Designing a nanobody against translation initiation factor 1A

An arginine in a loop near the target's N-terminus stands out at this site: the starting nanobody meets it with a salt bridge, hydrogen bonds and nonpolar packing. The target is translation initiation factor 1A from Thermoprotei. All structures and binding effects here are inferred by computation rather than observed in experiments.

Target sequence: MSEVRRIRLPAEGEMLGKVIQLVGDDRARVFCADGKVRVCRIPGRYRKRMWVREGDIVLVVPWDFQPNRADIVHKYEKNEVDELRKAGFSEVLDKLEREEII

Starting nanobody: QVKLQESGGGLVQPGGSLRLSCASSVPVSSLNIMGWYRQAPGKQRELVAGIYLDGSTDYADSVKGRFTISRDDAKNTVFLQMNSLTTEDTAVYYCNAIYAKLTGASDYWGQGTQVTVSS

Computed backbone of the complex, before any changes:
Amino acid sequence: MSEVRRIRLPAEGEMLGKVIQLVGDDRARVFCADGKVRVCRIPGRYRKRMWVREGDIVLVVPWDFQPNRADIVHKYEKNEVDELRKAGFSEVLDKLEREEII
Amino acid sequence: QVKLQESGGGLVQPGGSLRLSCASSVPVSSLNIMGWYRQAPGKQRELVAGIYLDGSTDYADSVKGRFTISRDDAKNTVFLQMNSLTTEDTAVYYCNAIYAKLTGASDYWGQGTQVTVSS
């Protein structure tokens, strides 16, 4: 179905990341677009709707007072990742996939 | 700031055509997504057509086959060609652009241009 919809893009203070390890209790380690690995949580309002797996592309918001921690605020489905590539994020996504170059 | 200015609206008979233009104050080749939305009186604003940075396009089901979005990088302009217009296409049409950086995206809107399809 080709209904034109606005995909979720990083807003001010948000960044893309790739889930690299599940650590339980609604937390995951995420390799973020700025090159840092953060322990991220799924906030309570998303817990029953958002299930992340290793390899998923996510959107994170670093915490103000602990910027090495972040909240996961969106999980990108496969078609949304394709849309991110169309919107000019292919190089960023390739770097996240490799985890070793940012 | 990205500034967007629509033009090309007006009064047209059913079955007629119009071409809308959206001029951008920055290169349209630097904008991640551009698109057209419309809002009829008493209704919510709806997405009509979008064009991605790589040139691919998507359309609302109600306009497929009748409307074409295109981008002209040399003119810094995005167009919406509207053919086979009906009274249900009457609305204010808004240009929208998204500029996204690695850690933030901004949404920009034009002021809108009225399209009226009437006998």

Residues are numbered sequentially along each chain, without an antibody numbering scheme. Each step makes a swap in the binder, starting from the best design so far. CDR1, CDR2 and CDR3 are the nanobody's variable loops.

1. In CDR3, L102 rests against target A33 and V92. Is predicted binding preserved, improved or reduced following L102V? Preserved, and the swap is not carried forward. Valine still reaches target A33 but loses V92, which suggests that leucine's extra reach is worth little.

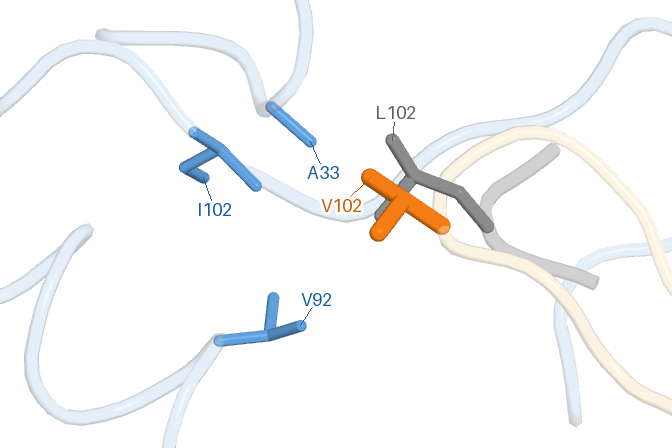
L102V near target A33, V92 and I102, with the old side chain gray, the new one orange and target residues blue. Dashes in these pictures mark polar contacts in a single prediction; the text follows the consensus of the predictions, so the two can differ.

2. I98 in CDR3 lies against target R6 and L9. Would I98V help or hurt the modelled interaction? It helps, giving a new best design so far. Valine keeps both contacts, and binder I33 now meets target R6 too. Trimming a carbon may let the arginine settle more comfortably between these nonpolar side chains.

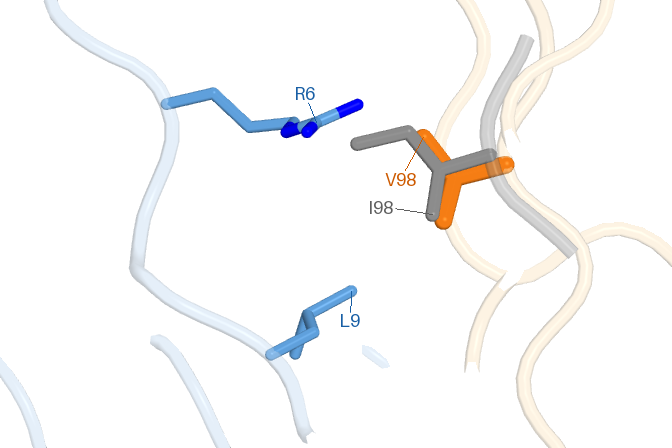
I98V beside target R6 and L9.

3. S56 in CDR2 only grazes target K86. True or false: S56D is predicted to favor binding? False; it strongly disfavors it and is dropped. The variant has no reliable placement on the target, so contacts cannot explain the loss. A nearby lysine is evidently no guarantee that an added acid will pay off.

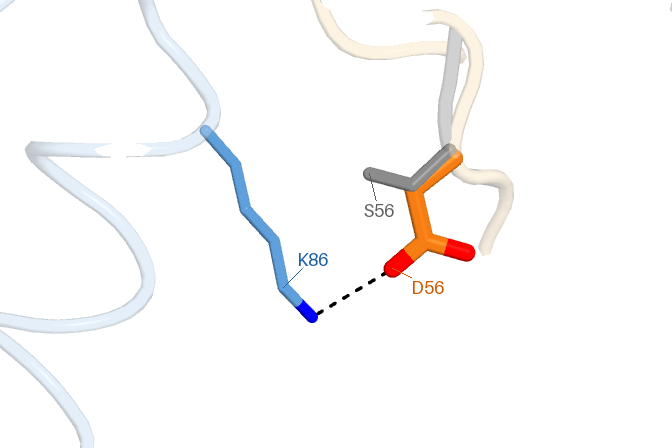
S56D beside target K86.

4. I33 in CDR1 touches target R6 and A87. What's the verdict on I33F? Unfavorable, with weaker predicted binding, so isoleucine stays. The ring keeps target R6 but loses A87. Binder L47 gains target R5, while binder D58 meets target V4 and nears the like-charged target E83. The bulkier residue may shift the nanobody into a poorer fit.

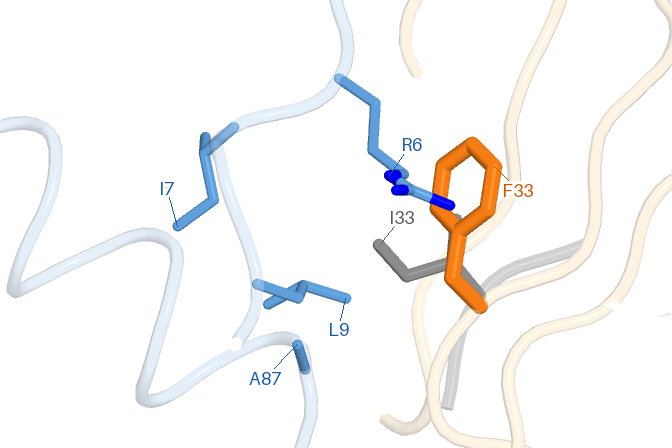
I33F among target R6, I7, L9 and A87.

5. Binder I33 thus still spans target R6 and A87. Does I33T preserve, improve or reduce computed binding? It reduces it sharply and is discarded. No dependable bound arrangement emerges. Threonine branches like isoleucine but is shorter and carries a hydroxyl, so it probably supplies too little nonpolar surface.

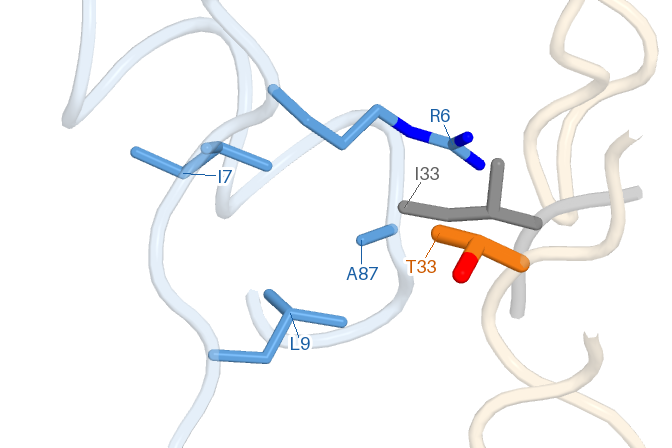
I33T among target R6, I7, L9 and A87.

6. Binder L102 now touches target A33, V92 and I102. Would L102F help or hurt the predicted interaction? Neither, really, and leucine stays. Phenylalanine keeps target A33 and V92 without target I102. The larger hydrophobic group seems to be accommodated without offering any advantage.

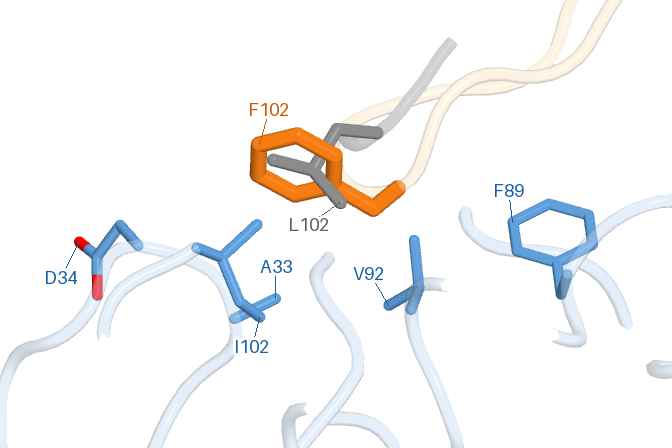
L102F with target A33, D34, F89, V92 and I102.

7. Y52 in CDR2 hydrogen-bonds to target E83 and leans on target K86 and A87, all helical residues. True or false: Y52D would favor binding in the model? False; predicted binding is far weaker, and tyrosine is retained. The complex can no longer be modelled with confidence. Aspartate removes the ring's broad packing surface and may also repel target E83.

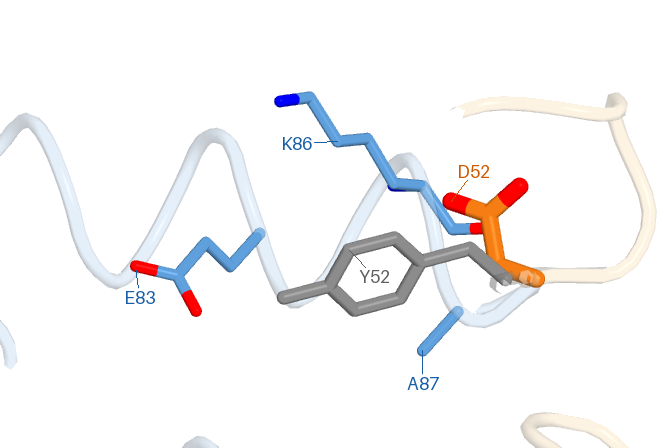
Y52D laid onto the earlier design's pose, with target E83, K86 and A87.

8. Back in CDR1, I33 sits against target R6 and A87. What's the verdict on I33K? Unfavorable, with much weaker expected binding, so the swap is dropped. There is no trustworthy pose to inspect, but lysine would plausibly bring a positive charge close to target R6, in a spot previously filled by hydrocarbon.

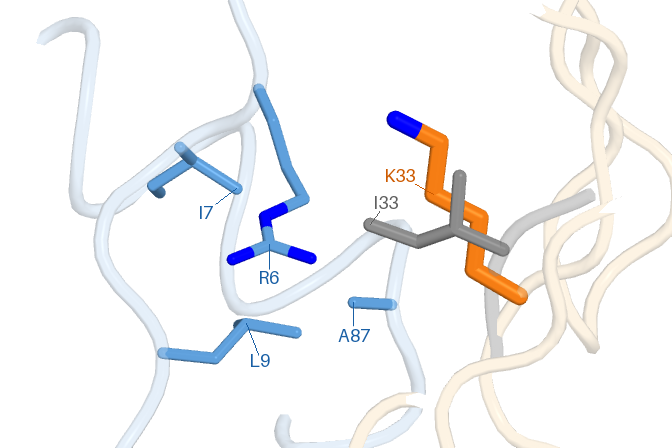
I33K among target R6, I7, L9 and A87.

9. Binder L102 still contacts target A33, V92 and I102. Is modelled binding preserved, improved or reduced following L102A? Improved, and the swap is carried forward. Alanine touches target L16 and V92, and its backbone hydrogen-bonds to that of L16, a strand residue. Elsewhere, binder L47 and D61 gain target R5 and S2 respectively, while binder V98 loses target L9. A small side chain probably lets CDR3 lie closer to the strand.

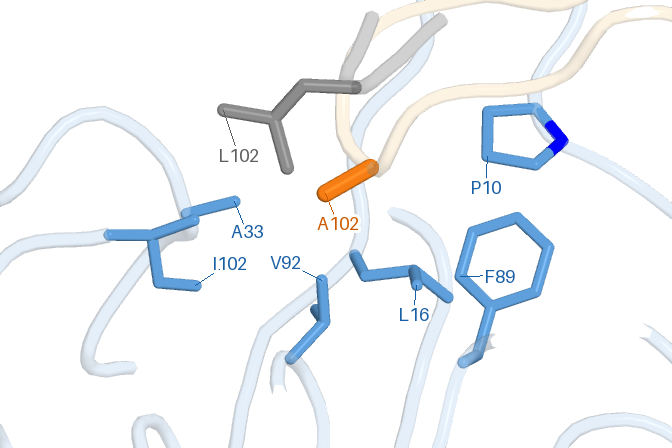
L102A with target P10, L16, A33, F89, V92 and I102.

10. K101 in CDR3 only brushes target P10 and F89. Would K101R help or hurt the computed interaction? It makes little difference, so lysine stays. Arginine is just as loosely engaged, and binder D61 slips away from target S2. Exchanging one positive residue for another probably matters little with so slight a contact.

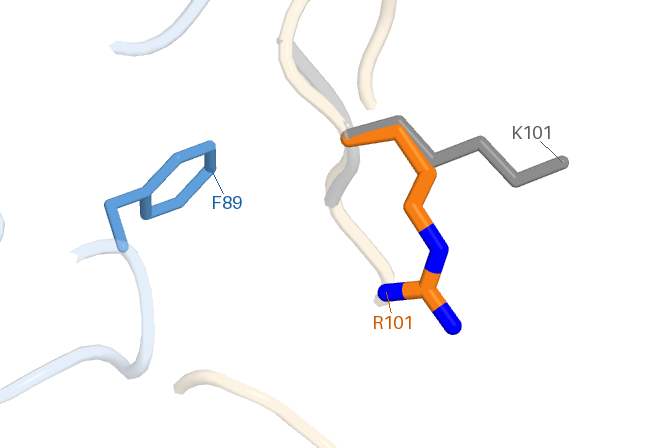
K101R beside target F89.

11. A105 in CDR3 shares a backbone hydrogen bond with target P10. True or false: relative to the best design so far, A105S is expected to favor binding? True, and serine is kept. The original bond survives, and the new hydroxyl also bonds to the backbone of target P10. This likely reinforces an existing attachment with very little added bulk.

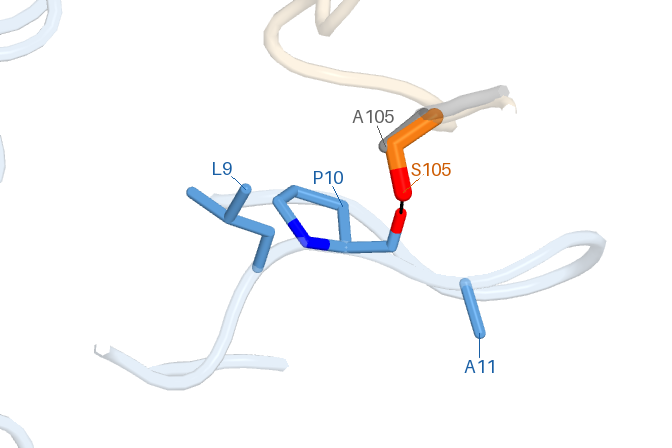
A105S alongside target L9, P10 and A11.

12. In this updated design, binder I33 continues to touch target R6 and A87. What's the verdict on I33Q? Strongly unfavorable for predicted binding, so isoleucine remains. Glutamine contacts target R6 and L9 but leaves A87, and a hydrogen bond gained between binder Y37 and target R6 does not compensate. Taken together, the swaps here suggest a need for a medium-sized nonpolar residue bridging the arginine and the helix.

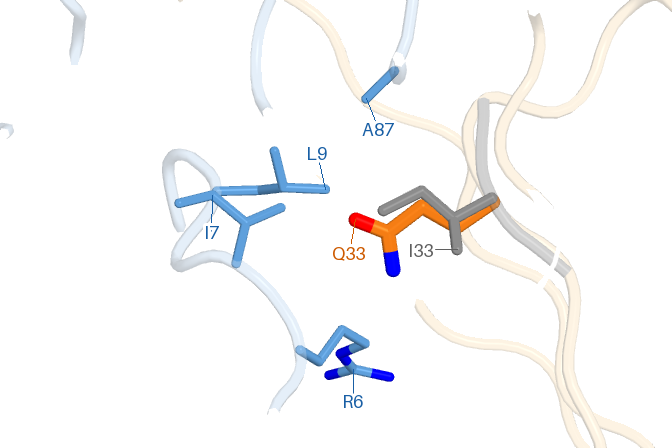
I33Q among target R6, I7, L9 and A87.

13. Binder Y52 now lies against target E83 and K86 and hydrogen-bonds to the former. Does Y52I preserve, improve or reduce predicted binding? It reduces it and is set aside. Isoleucine touches target V4 and K86, but binder I33 loses target A87 and binder L53 loses its backbone bond to target K86. The flat ring may help seat both loops on the helix in a way that a branched chain cannot.

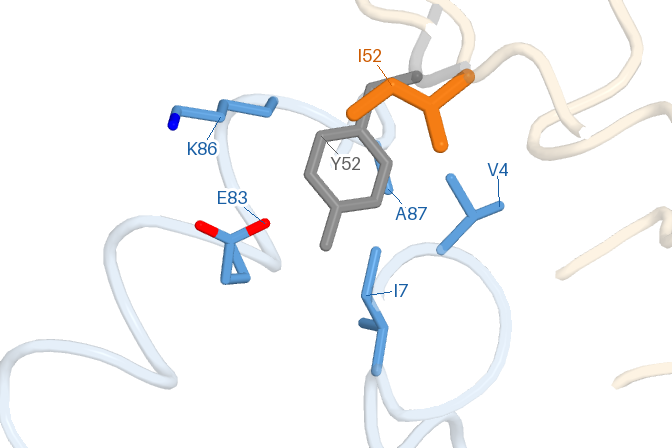
Y52I with target V4, I7, E83, K86 and A87.

14. Binder A102 nestles against target L16, with a hydrogen bond joining their backbones. Would A102V help or hurt the modelled interaction? It hurts, so alanine stays. Valine keeps the backbone bond but contacts target A33 and V92 instead of packing against L16. That bond alone therefore seems insufficient to explain alanine's advantage, which more likely reflects the fit of its small side chain.

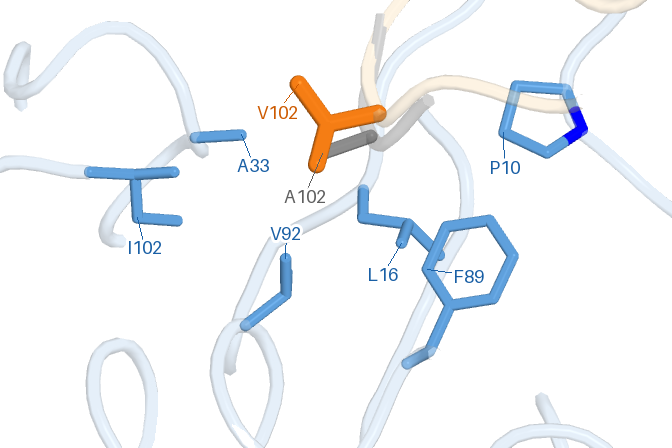
A102V with target P10, L16, A33, F89, V92 and I102.

15. D54 in CDR2 touches target K86 and bonds to it backbone to backbone. True or false: D54R is predicted to favor binding? False; it disfavors it and is not kept. Arginine retains those contacts and adds a hydrogen bond to target S90, but binder L53 loses its backbone bond to target K86. Reversing the charge beside that lysine may unsettle the loop more than the new bond steadies it.

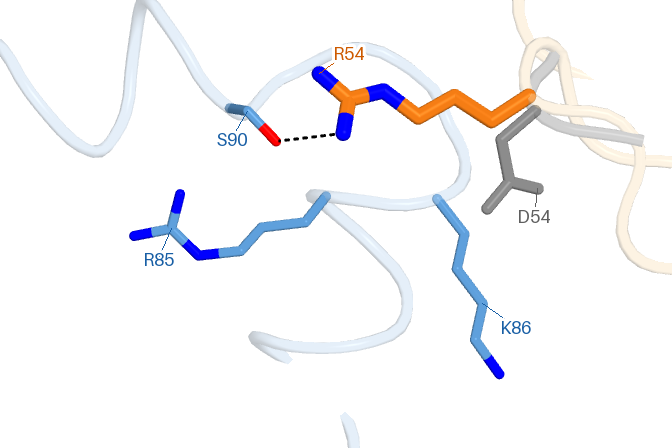
D54R near target R85, K86 and S90.

16. Binder V98 currently rests on target R6. What's the verdict on V98W? Unfavorable, with far weaker computed binding, and valine is retained. Tryptophan reaches target L9 as well as R6. However, binder Y52 loses both its bond and its packing with target E83, and binder A102 trades packing on target L16 for V92. The large ring probably acts as a wedge that displaces other parts of the interface.

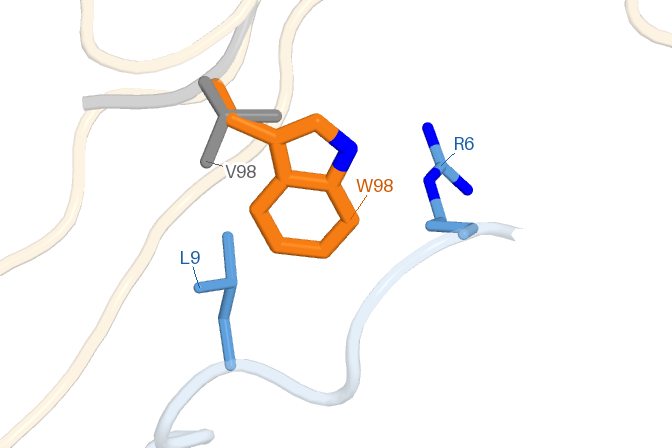
V98W beside target R6 and L9.

17. G50 in CDR2 makes no consistent contact with the target. Is expected binding preserved, improved or reduced following G50I? Improved, making this the best design so far. Isoleucine meets target V4, likely filling space that glycine leaves empty beside a nonpolar side chain. Binder Y52 loses its hydrogen bond to target E83, which suggests that the tyrosine's ring matters more than that bond.

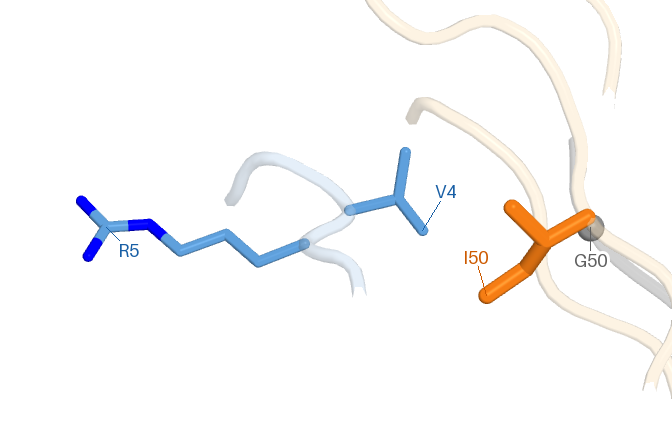
G50I beside target V4 and R5.

18. Y59 in CDR2 makes only glancing contact with target V4. Would Y59Q help or hurt the predicted interaction? Neither, really, so tyrosine stays. Glutamine skims the same residue, and the position is probably too peripheral for the exchange of a ring for an amide to matter.

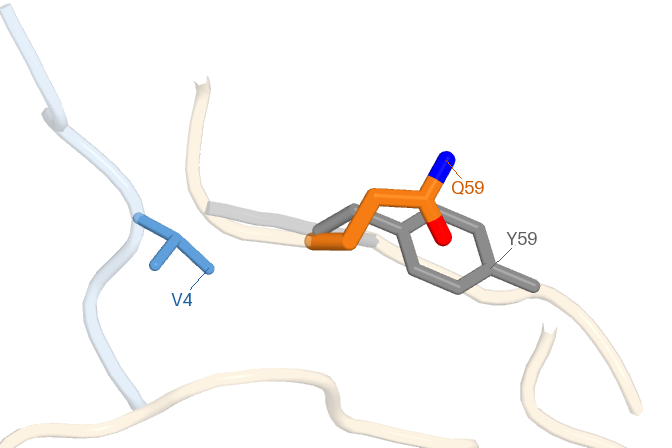
Y59Q near target V4.

19. T103 in CDR3 lies against target M15, a strand residue. True or false: T103N would favor modelled binding? False; it is essentially unaffected, and threonine remains. Asparagine keeps the contact, so either small polar residue seems to serve. Binder A102 loses its packing on target L16 at no evident cost, a caution against crediting that contact alone for alanine's benefit.

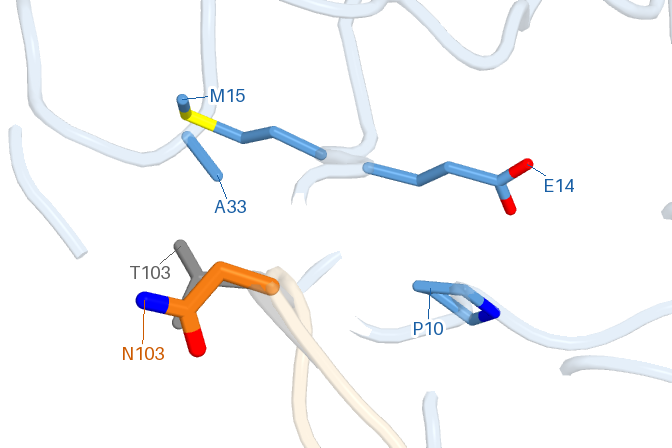
T103N with target P10, E14, M15 and A33.

The best design overall is the one from step 17, which carries G50I, I98V, L102A and A105S. It is predicted to bind far better than the starting nanobody, and its interface is modelled with confidence.

Final nanobody: QVKLQESGGGLVQPGGSLRLSCASSVPVSSLNIMGWYRQAPGKQRELVAIIYLDGSTDYADSVKGRFTISRDDAKNTVFLQMNSLTTEDTAVYYCNAVYAKATGSSDYWGQGTQVTVSS

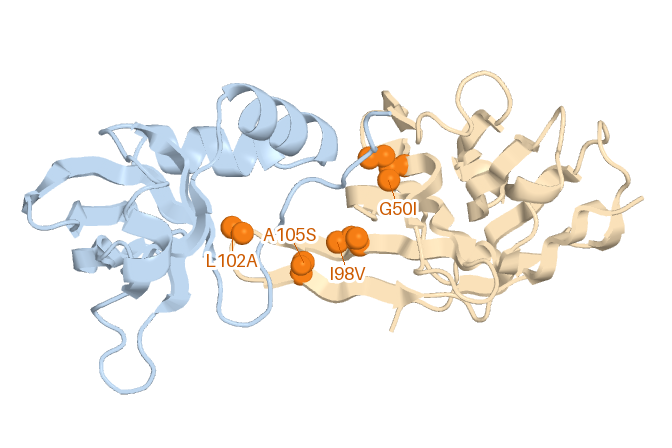
The whole final complex, with the target pale blue, the binder pale orange and side chains that differ from the start as orange spheres.

Around target R6, the predictions favor nonpolar side chains of closely matched size. Binder N96 and D107, never varied here, supply a hydrogen bond and a salt bridge, while binder I33 and V98 provide the packing. Position 33 prefers isoleucine to the aromatic, polar and charged alternatives tried. Position 98 does best with compact valine and poorly with tryptophan.

At the target helix, the models favor an aromatic ring at binder position 52, lying on target K86 and A87, with the backbones of binder L53 and D54 bonded to that lysine. Beside target V4, they favor a hydrophobic side chain at binder position 50. Along CDR3, they favor small residues that sit close to the target backbone: alanine at 102 next to target L16, and serine at 105 with its hydroxyl bonded to target P10. Binder positions 59, 101 and 103 tolerate the swaps tried but gain nothing from them.

The predictions argue against aspartate at binder positions 52 and 56, arginine at 54, and extra bulk at 33, 98 and 102. A new contact is best judged together with what the swap disturbs across the rest of the interface.